# Shaping a nanobody against a DUF7336 domain

A tryptophan on a loop is the most distinctive residue of this site on a bacterial DUF7336 domain-containing protein. Beside it run strands bearing valines, histidines and acidic side chains. The binder is a nanobody of 124 residues.

Target sequence: MNTVFLLHHVHEFDDGHEDVKLIGVFSTEAFARAAQQKVADLPGFRERPAGFSIDEHQVDDHIGWLEGYVTIQQVGE

Starting nanobody: QVQLQESGGGLVQPGGSLRLSCAASGRHFSLFSIGWFRQAPGKGREFVASISGNGNTTDYTDSVKGRFTISRDNAKNTMYLQMNNLKPEDTATYYCARNRKPGRYLSEEDVGHWGQGTQVTVSS

Predicted complex (target, then binder):
């Protein structure tokens, strides 16, 4: 089984909405950490250093969308 | 704007079943692990169950294994807890909780958002 490591950054704004960036996908946690260090001092990231996360994902995992999806027009629901 | 709203709590006899739901608002639901914690009167809040963003990793506290099943429907931004064979010790307020950041696991220190809770009471 193969795994990859995803590096994200989450910025929660004062009005409560979230911006989530996928920075990169890496074969090892060490590569993900190195990439985090490359961007940590850049504008935006340096003001929110607690927003970084590295999480493990299994390659070729099961598909969770067994029933598909429906586009719903937002009408107060 | 992430909000979590629980429903489905109630009063049930021992051996009965309930299904809890947690409706989530906001974008990116499928990126975050989400789960249930509970708090009985006079006790601390304890982990019950969690499910990863894609649904493939689940975790349960030992006292509910085999009786509770967590699931999620990412198309509806909703998570569920099917509770079977309920016991008086399951009586608690049940809280929906979402991870602060993307991740496969959920511990209380990593929770970024809590629901307001729904009461489950199991009594004869």
């Amino acid at each position: 089984m193969n795994t990859v490591f995803l590096l994200h950054h989450v910025h929660e704004f004062d009005d409560g909405h979230e911006d989530v960036k996928l920075i990169g996908v890496f074969s090892t946690e060490a590569f993900a950490r190195a990439a985090q260090q490359k961007v940590a001092d850049l504008p935006g990231f340096r003001e929110r250093p607690a927003g970084f996360s590295i999480d493990e994902h299994q390659v070729d995992d099961h598909i969770g969308w067994l029933e598909g999806y429906v586009t719903i027009q937002q009408v107060g629901e | 704007q992430v909000q979590l709203q629980e429903s489905g709590g109630g009063l049930v006899q021992p051996g009965g079943s309930l299904r809890l739901s947690c409706a989530a608002s906001g974008r990116h639901f499928s990126l975050f692990s989400i789960g249930w914690f509970r708090q009985a009167p006079g006790k601390g809040r304890e982990f019950v169950a969690s499910i990863s963003g894609n649904g493939n990793t689940t975790d349960y506290t030992d006292s509910v294994k085999g009786r509770f099943t967590i699931s999620r429907d990412n198309a509806k931004n909703t998570m569920y807890l099917q509770m079977n064979n309920l016991k008086p010790e399951d009586t608690a307020t049940y809280y929906c909780a979402r991870n602060r950041k993307p991740g496969r696991y959920l511990s209380e220190e990593d929770v970024g958002h809590w629901g307001q809770g729904t009461q489950v009471t199991v009594s004869s």

Every structure and outcome here is a computer prediction, not a measurement. Residues are numbered sequentially along each chain, without an antibody numbering scheme. Each round alters the template, meaning the best design so far. Changes are always in the binder, mostly within its three variable loops, CDR1, CDR2 and CDR3.

## Round 1

Problem: What does Pro102Lys do in CDR3?

Solution: Predicted binding is reduced, and the template stays. Pro102 rests against the target's His8 and Val10, whereas the lysine variant has no reliable pose. A charged side chain probably suits this partly nonpolar patch poorly.

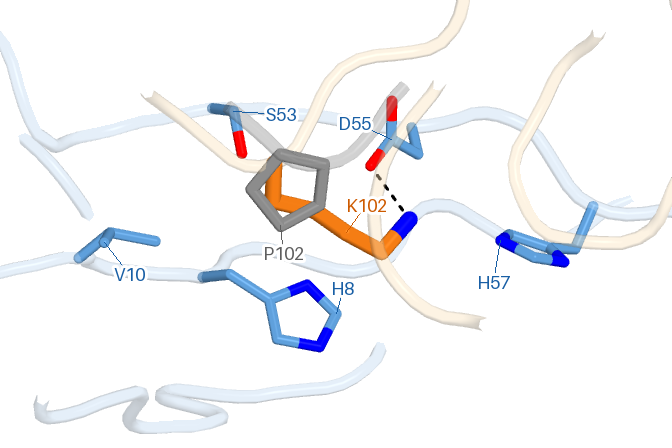
Pro102Lys near target His8 and Val10, with the old side chain gray, the new one orange and target residues blue. Throughout, dashed lines are the polar contacts of just the one model drawn; some don't hold up in repeat predictions, and the text doesn't count them.

## Round 2

Problem: How do Leu31Val and Phe32His fare together in CDR1?

Solution: The pair is expected to reduce affinity and is dropped. Both original residues graze the target's Val20, and Phe32 also brushes Glu18. The variant cannot be placed with confidence. Smaller or more polar side chains may cover the valine less well, but neither change is tested alone.

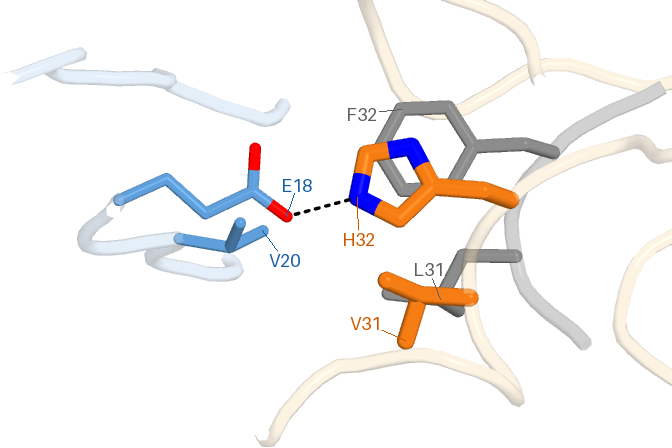
Leu31Val and Phe32His near target Glu18 and Val20.

## Round 3

Problem: Does Asn56Gln in CDR2 make a difference?

Solution: Predicted binding is essentially unchanged, so Asn56 stays. Asparagine hydrogen-bonds to the target's Asp61 and His62 backbone, while the longer glutamine bonds to the Gln58 backbone and lies against Asp61. The binder's Asn54 and Arg104 gain hydrogen bonds, but its Asn74 leaves target Trp65. The gains and losses seem to cancel.

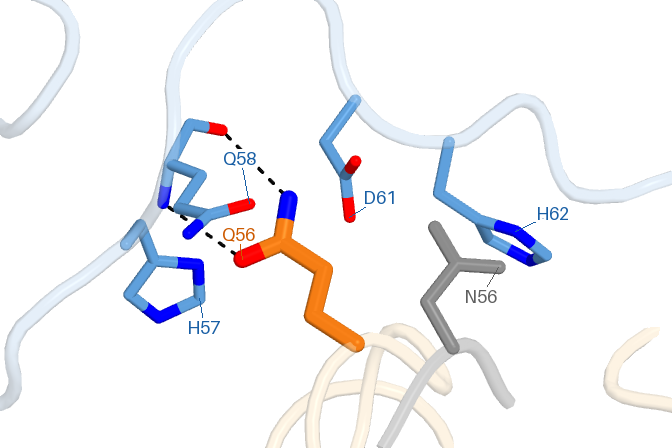
Asn56Gln near target Gln58, Asp61 and His62.

## Round 4

Problem: What follows from Asn54Leu in CDR2 with Pro102Ile in CDR3?

Solution: Predicted affinity rises, and this variant becomes the template. Asn54 hardly meets the target, but Leu54 bonds through its backbone to target His62. Ile102 keeps proline's packing on His8 and Val10 and adds a backbone hydrogen bond to Ser53, plausibly because it has the amide hydrogen that proline lacks. The binder's Phe32 also reaches Val10, though some contacts elsewhere lapse. Either change could be responsible.

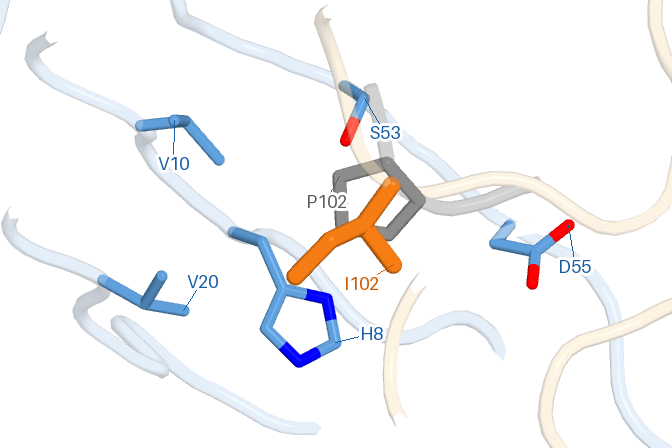
Pro102Ile near target His8, Val10 and Ser53.

## Round 5

Problem: What is the effect of Lys101Leu in CDR3?

Solution: Predicted binding is improved, and Leu101 joins the template. Lysine lies against the target's Ser53, while leucine covers Gly51 as well. This uncharged surface probably prefers a compact hydrophobic partner. The binder's Arg100 also gains a hydrogen bond to the Ala50 backbone, and its Ser30 settles against Trp65.

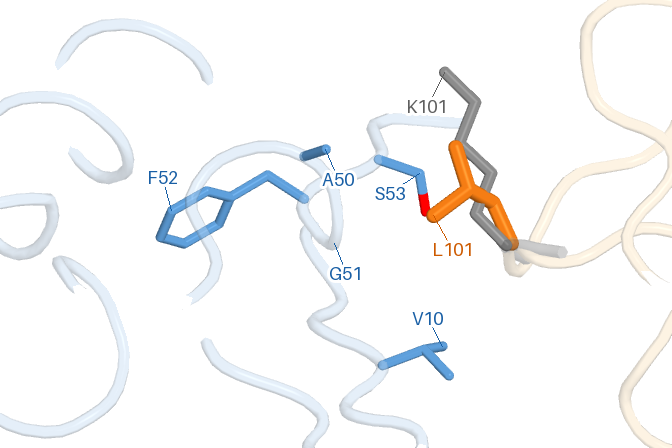
Lys101Leu near target Gly51 and Ser53.

## Round 6

Problem: How does Ser52Lys in CDR2 fare?

Solution: Predicted affinity falls, leaving the template as it is. Serine has no lasting contact, whereas lysine forms a salt bridge with the target's Asp55 and a hydrogen bond to the Glu56 backbone. The binder's Arg104 loses its own bond to that backbone, so lysine may partly be displacing an existing partner. The contacts do not fully explain the decline.

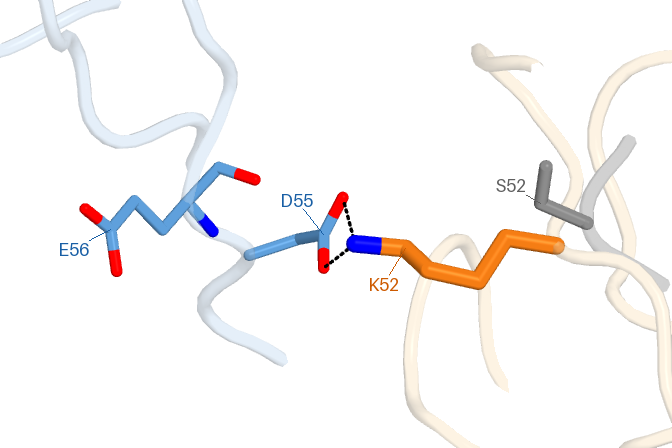
Ser52Lys near target Asp55 and Glu56.

## Round 7

Problem: Does Tyr105Leu in CDR3 matter?

Solution: Predicted affinity holds about level, and the change is not kept. Neither side chain steadily touches the target. Elsewhere, the binder's Leu101 gains packing on Val10, while its Arg104 loses the bond to the Glu56 backbone.

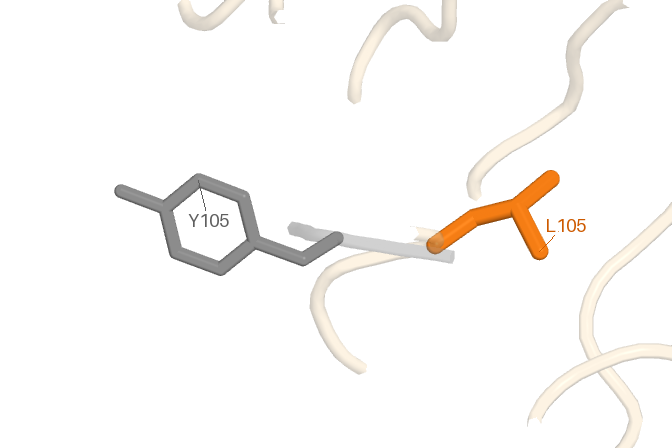
Tyr105Leu, with no target residue close enough to be drawn.

## Round 8

Problem: What happens when Ser30Asp in CDR1 joins Ser52Lys and Tyr105Leu?

Solution: The trio is expected to enhance affinity, and all three enter the template. Asp30 lies against the target's Trp65, as serine does. Lys52 again engages Asp55 and the Glu56 backbone, Leu105 stays clear of the target, and Leu101 reaches Val10. Neither Lys52 nor Leu105 helps alone, so the gain may come from Asp30 or from the combination. The contacts cannot tell these apart.

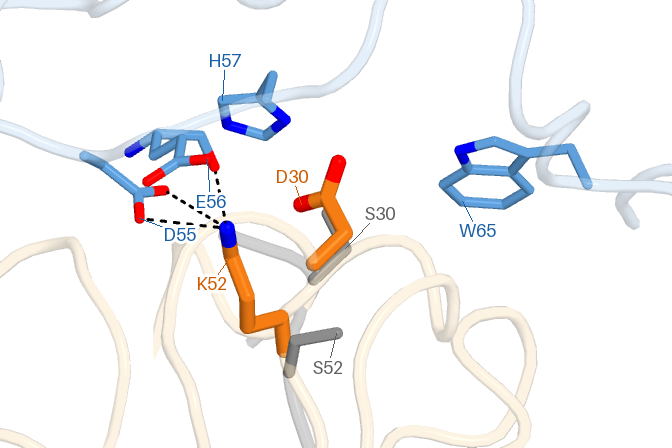
Ser52Lys and Ser30Asp near target Asp55, Glu56 and Trp65.

## Round 9

Problem: What does Arg98Ser do in CDR3?

Solution: Predicted affinity falls sharply, so Arg98 stays. Arginine forms a salt bridge with the target's Glu18, which short, neutral serine cannot replace, and the variant has no dependable pose. This single change suggests that the charge pair anchors the binder.

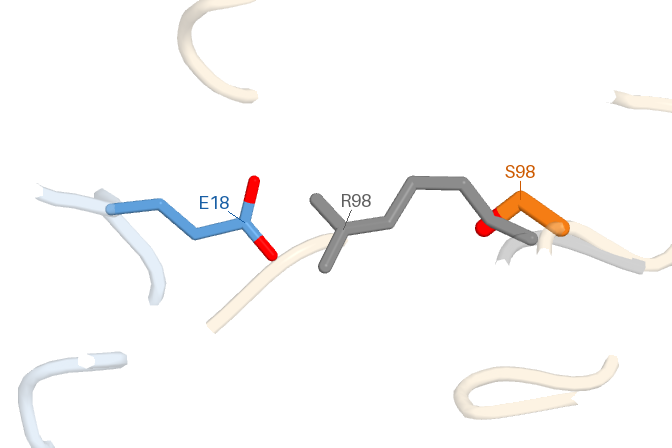
Arg98Ser near target Glu18.

## Round 10

Problem: How do Lys52Asn, Ile102Asn and Gly103Ser fare as a set?

Solution: Predicted binding is greatly reduced, and none is kept. No convincing pose emerges. Asn52 lacks the charge to pair with target Asp55, and Asn102 puts a polar amide where isoleucine covers His8, Val10 and Val20. Gly103 only skims Asp55, but serine could restrict the loop. Any of these may contribute.

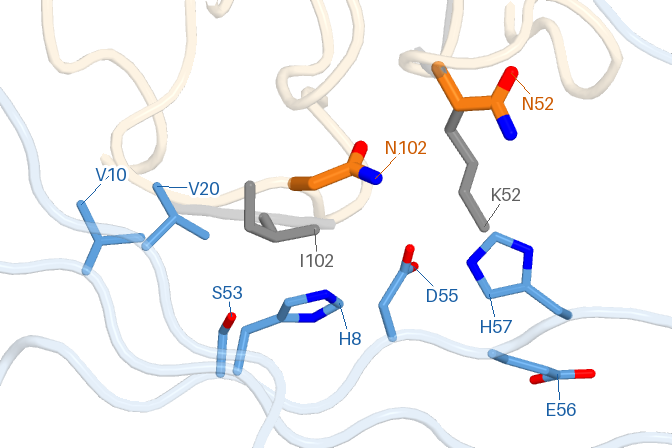
Ile102Asn and Lys52Asn, laid onto the template's pose, near target Val10, Val20 and Asp55.

## Round 11

Problem: What comes of Lys52Arg, Arg100Asn and His113Tyr together?

Solution: They are expected to reduce affinity greatly, and the template stands. Arg52 keeps lysine's bonds and adds one to target His57. Tyr113 hydrogen-bonds to Glu12, which histidine only brushes. However, Asn100 loses arginine's bond to the Ala50 backbone, Leu101 leaves Val10 and Ser53, and Ile102 leaves Val20. The new polar contacts apparently cannot offset a loosened CDR3.

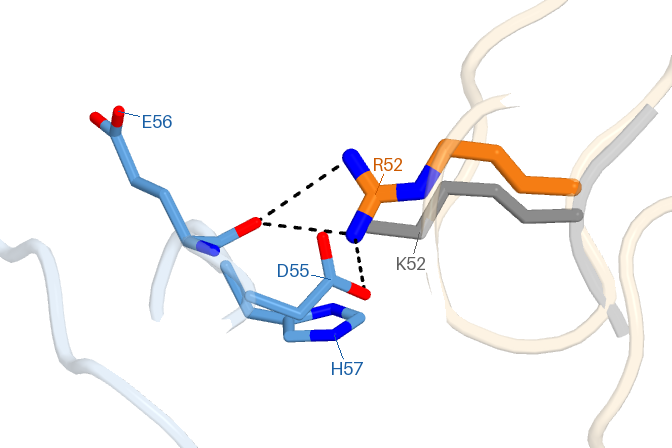
Lys52Arg near target Asp55, Glu56 and His57.

## Round 12

Problem: What do Gly55Asp, Leu101Phe and Ile102Asp do together?

Solution: Predicted affinity drops steeply, and the set is discarded. The variant's placement is uncertain. Asp102 brings a negative charge to the target's Val10 and Val20, Phe101 adds bulk where leucine fits, and the binder's Asp55 replaces a glycine that grazes target His62. Burying a charge is a plausible cost, though it is not isolated.

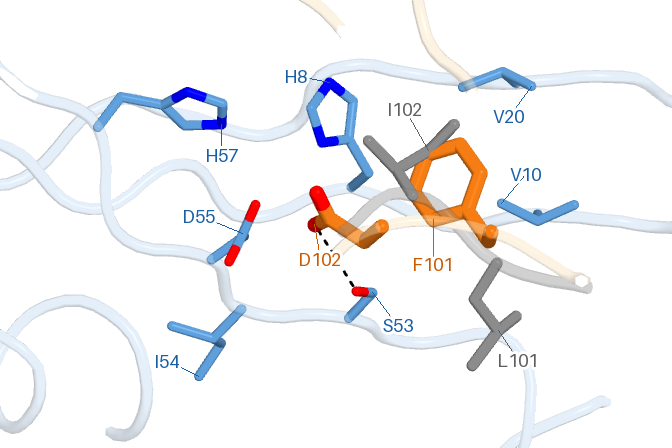
Ile102Asp and Leu101Phe near target Val10, Val20 and Ser53.

## Round 13

Problem: How does Phe32Asn in CDR1 fare?

Solution: Predicted binding is much reduced, so Phe32 remains. Its ring covers the target's Val10 and Val20, and with asparagine no trustworthy pose is found. The valines appear to need a large nonpolar partner, which also fits the histidine variant in round 2.

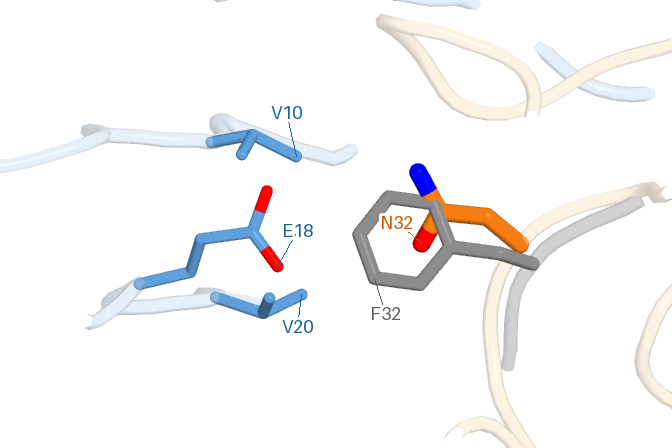
Phe32Asn, laid onto the template's pose, near target Val10 and Val20.

## Round 14

Problem: What follows from Arg100Leu with Leu101Tyr in CDR3?

Solution: Predicted affinity falls a long way, and both are set aside. Leu100 barely reaches the target and loses arginine's bond to the Ala50 backbone. Tyr101 takes up that bond and lies on Ala50 and Gly51, but gives up Val10 and Ser53, while Ile102 leaves Val20. Poorer coverage of the valines may be the cost.

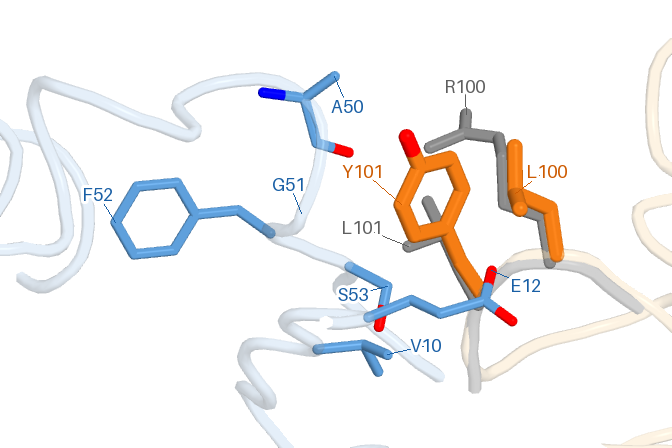
Leu101Tyr and Arg100Leu near target Val10, Ala50, Gly51 and Ser53.

## Round 15

Problem: What is the effect of Asp30Ser with Asn56Arg?

Solution: The pair is expected to reduce affinity markedly and is not adopted. Arg56 trades asparagine's packing on target His62 for a salt bridge with Asp61. Meanwhile Ser30 scarcely meets Trp65, the binder's Asn74 leaves that ring, and Ile102 leaves Val20. The lost packing may outweigh the new charge pair, but either change could be the cause.

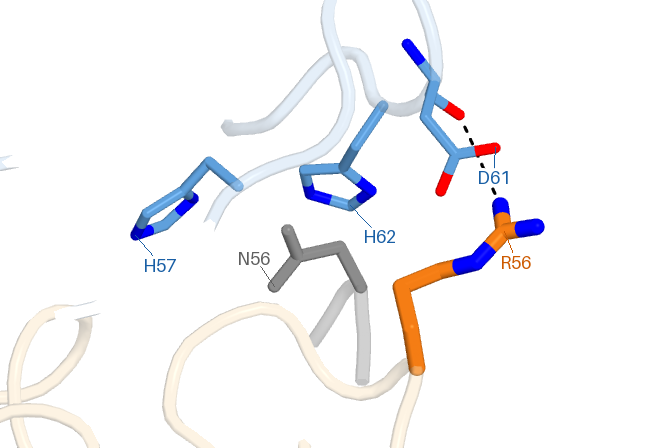
Asn56Arg near target Asp61 and His62.

## Round 16

Problem: What does Asn56Gln do on the present template?

Solution: Predicted binding is improved, and Gln56 is carried forward. Both amides lie against the target's His62, and the binder's Gln1 regains a contact with Gly16, which offers little explanation. The same change is neutral in round 3, so its value seems to depend on the surrounding residues.

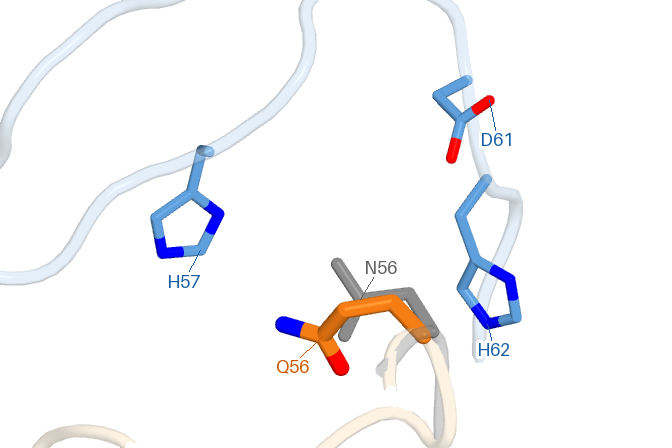
Asn56Gln near target His57, Asp61 and His62.

## Round 17

Problem: How does Arg100Leu fare alongside Leu101Phe?

Solution: Predicted affinity falls heavily, and the template is retained. Phe101 keeps the target's Val10 and Gly51 but exchanges Ser53 for Ala50. Leu100 cannot make arginine's side-chain hydrogen bonds, and the link to the Ala50 backbone disappears. Every variant lacking Arg100 fares far worse, although each carries other changes.

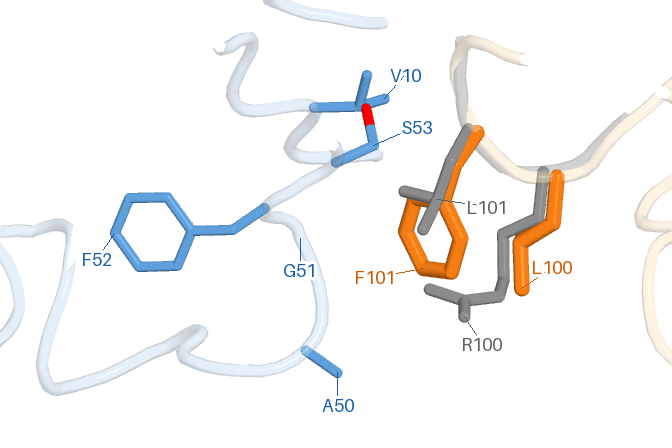
Leu101Phe and Arg100Leu near target Val10, Ala50, Gly51 and Ser53.

## Round 18

Problem: What comes of Leu101Lys with His113Arg in CDR3?

Solution: Predicted binding is reduced, and neither is kept. Arg113 forms salt bridges with the target's Glu12 and Glu18, which histidine hardly reaches, and bonds to the Gly16 backbone. Lys101 retains Ser53 but loses Val10 and Gly51, and Arg100 releases Ala50. Round 5 points to lysine as the likelier liability.

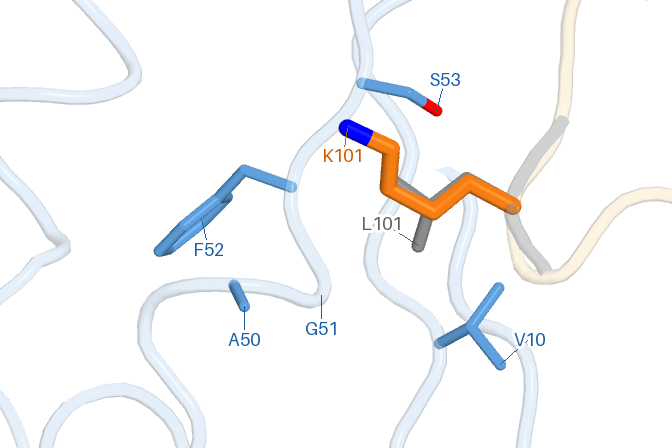
Leu101Lys near target Val10, Gly51 and Ser53.

## Round 19

Problem: Does Gly55Ala in CDR2 make a difference?

Solution: Predicted affinity falls, so Gly55 stays. Glycine just brushes the target's His62. Alanine bonds to it through the backbone, but the binder's Leu54 loses its equivalent bond. The loop may need glycine's flexibility, since the swap of bonds alone explains little.

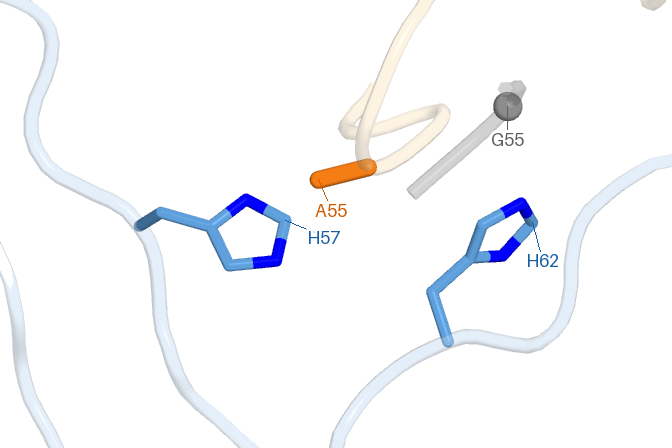
Gly55Ala near target His57 and His62, with the old binder laid onto the new pose.

## The resulting design

The best design is the template from round 16, carrying Ser30Asp, Ser52Lys, Asn54Leu, Asn56Gln, Lys101Leu, Pro102Ile and Tyr105Leu. Its predicted binding is far better than the starting nanobody's, and its modelled interface is confident, although the binder's Asp73 sits near the like-charged target Glu67.

Final nanobody: QVQLQESGGGLVQPGGSLRLSCAASGRHFDLFSIGWFRQAPGKGREFVASIKGLGQTTDYTDSVKGRFTISRDNAKNTMYLQMNNLKPEDTATYYCARNRLIGRLLSEEDVGHWGQGTQVTVSS

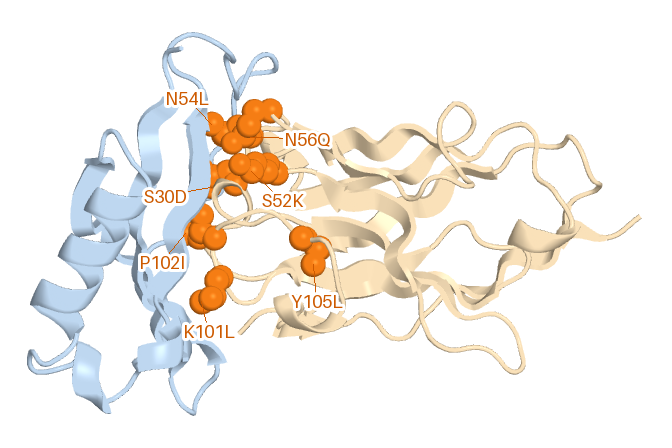
The final complex, with the target pale blue, the binder pale orange and side chains that differ from the start as orange spheres.

## What this target wants

The predictions favor nonpolar cover for the target's strands: Phe32 over Val10 and Val20, Leu101 over Val10, Gly51 and Ser53, and Ile102 over His8 and Val10, with its backbone bonded to Ser53.

Around that core, they favor Arg98 paired with the target's Glu18 and, less certainly, Arg100 bonded to the Ala50 backbone. Lys52 pairs with target Asp55 but is favored only in combination with Asp30 and Leu105. On the target's loop, Asp30 and Asn74 meet Trp65, while Leu54 and Gln56 meet His62, with glycine preferred between them.

The predictions disfavor removing Arg98 or placing polar or charged side chains at binder positions 32 and 102. Lysine at 101 is also disfavored, as are aromatic rings there, though the rings appear only alongside other changes. Above all, they discourage trading the packing on Val10, Val20 and Trp65 for extra salt bridges or hydrogen bonds.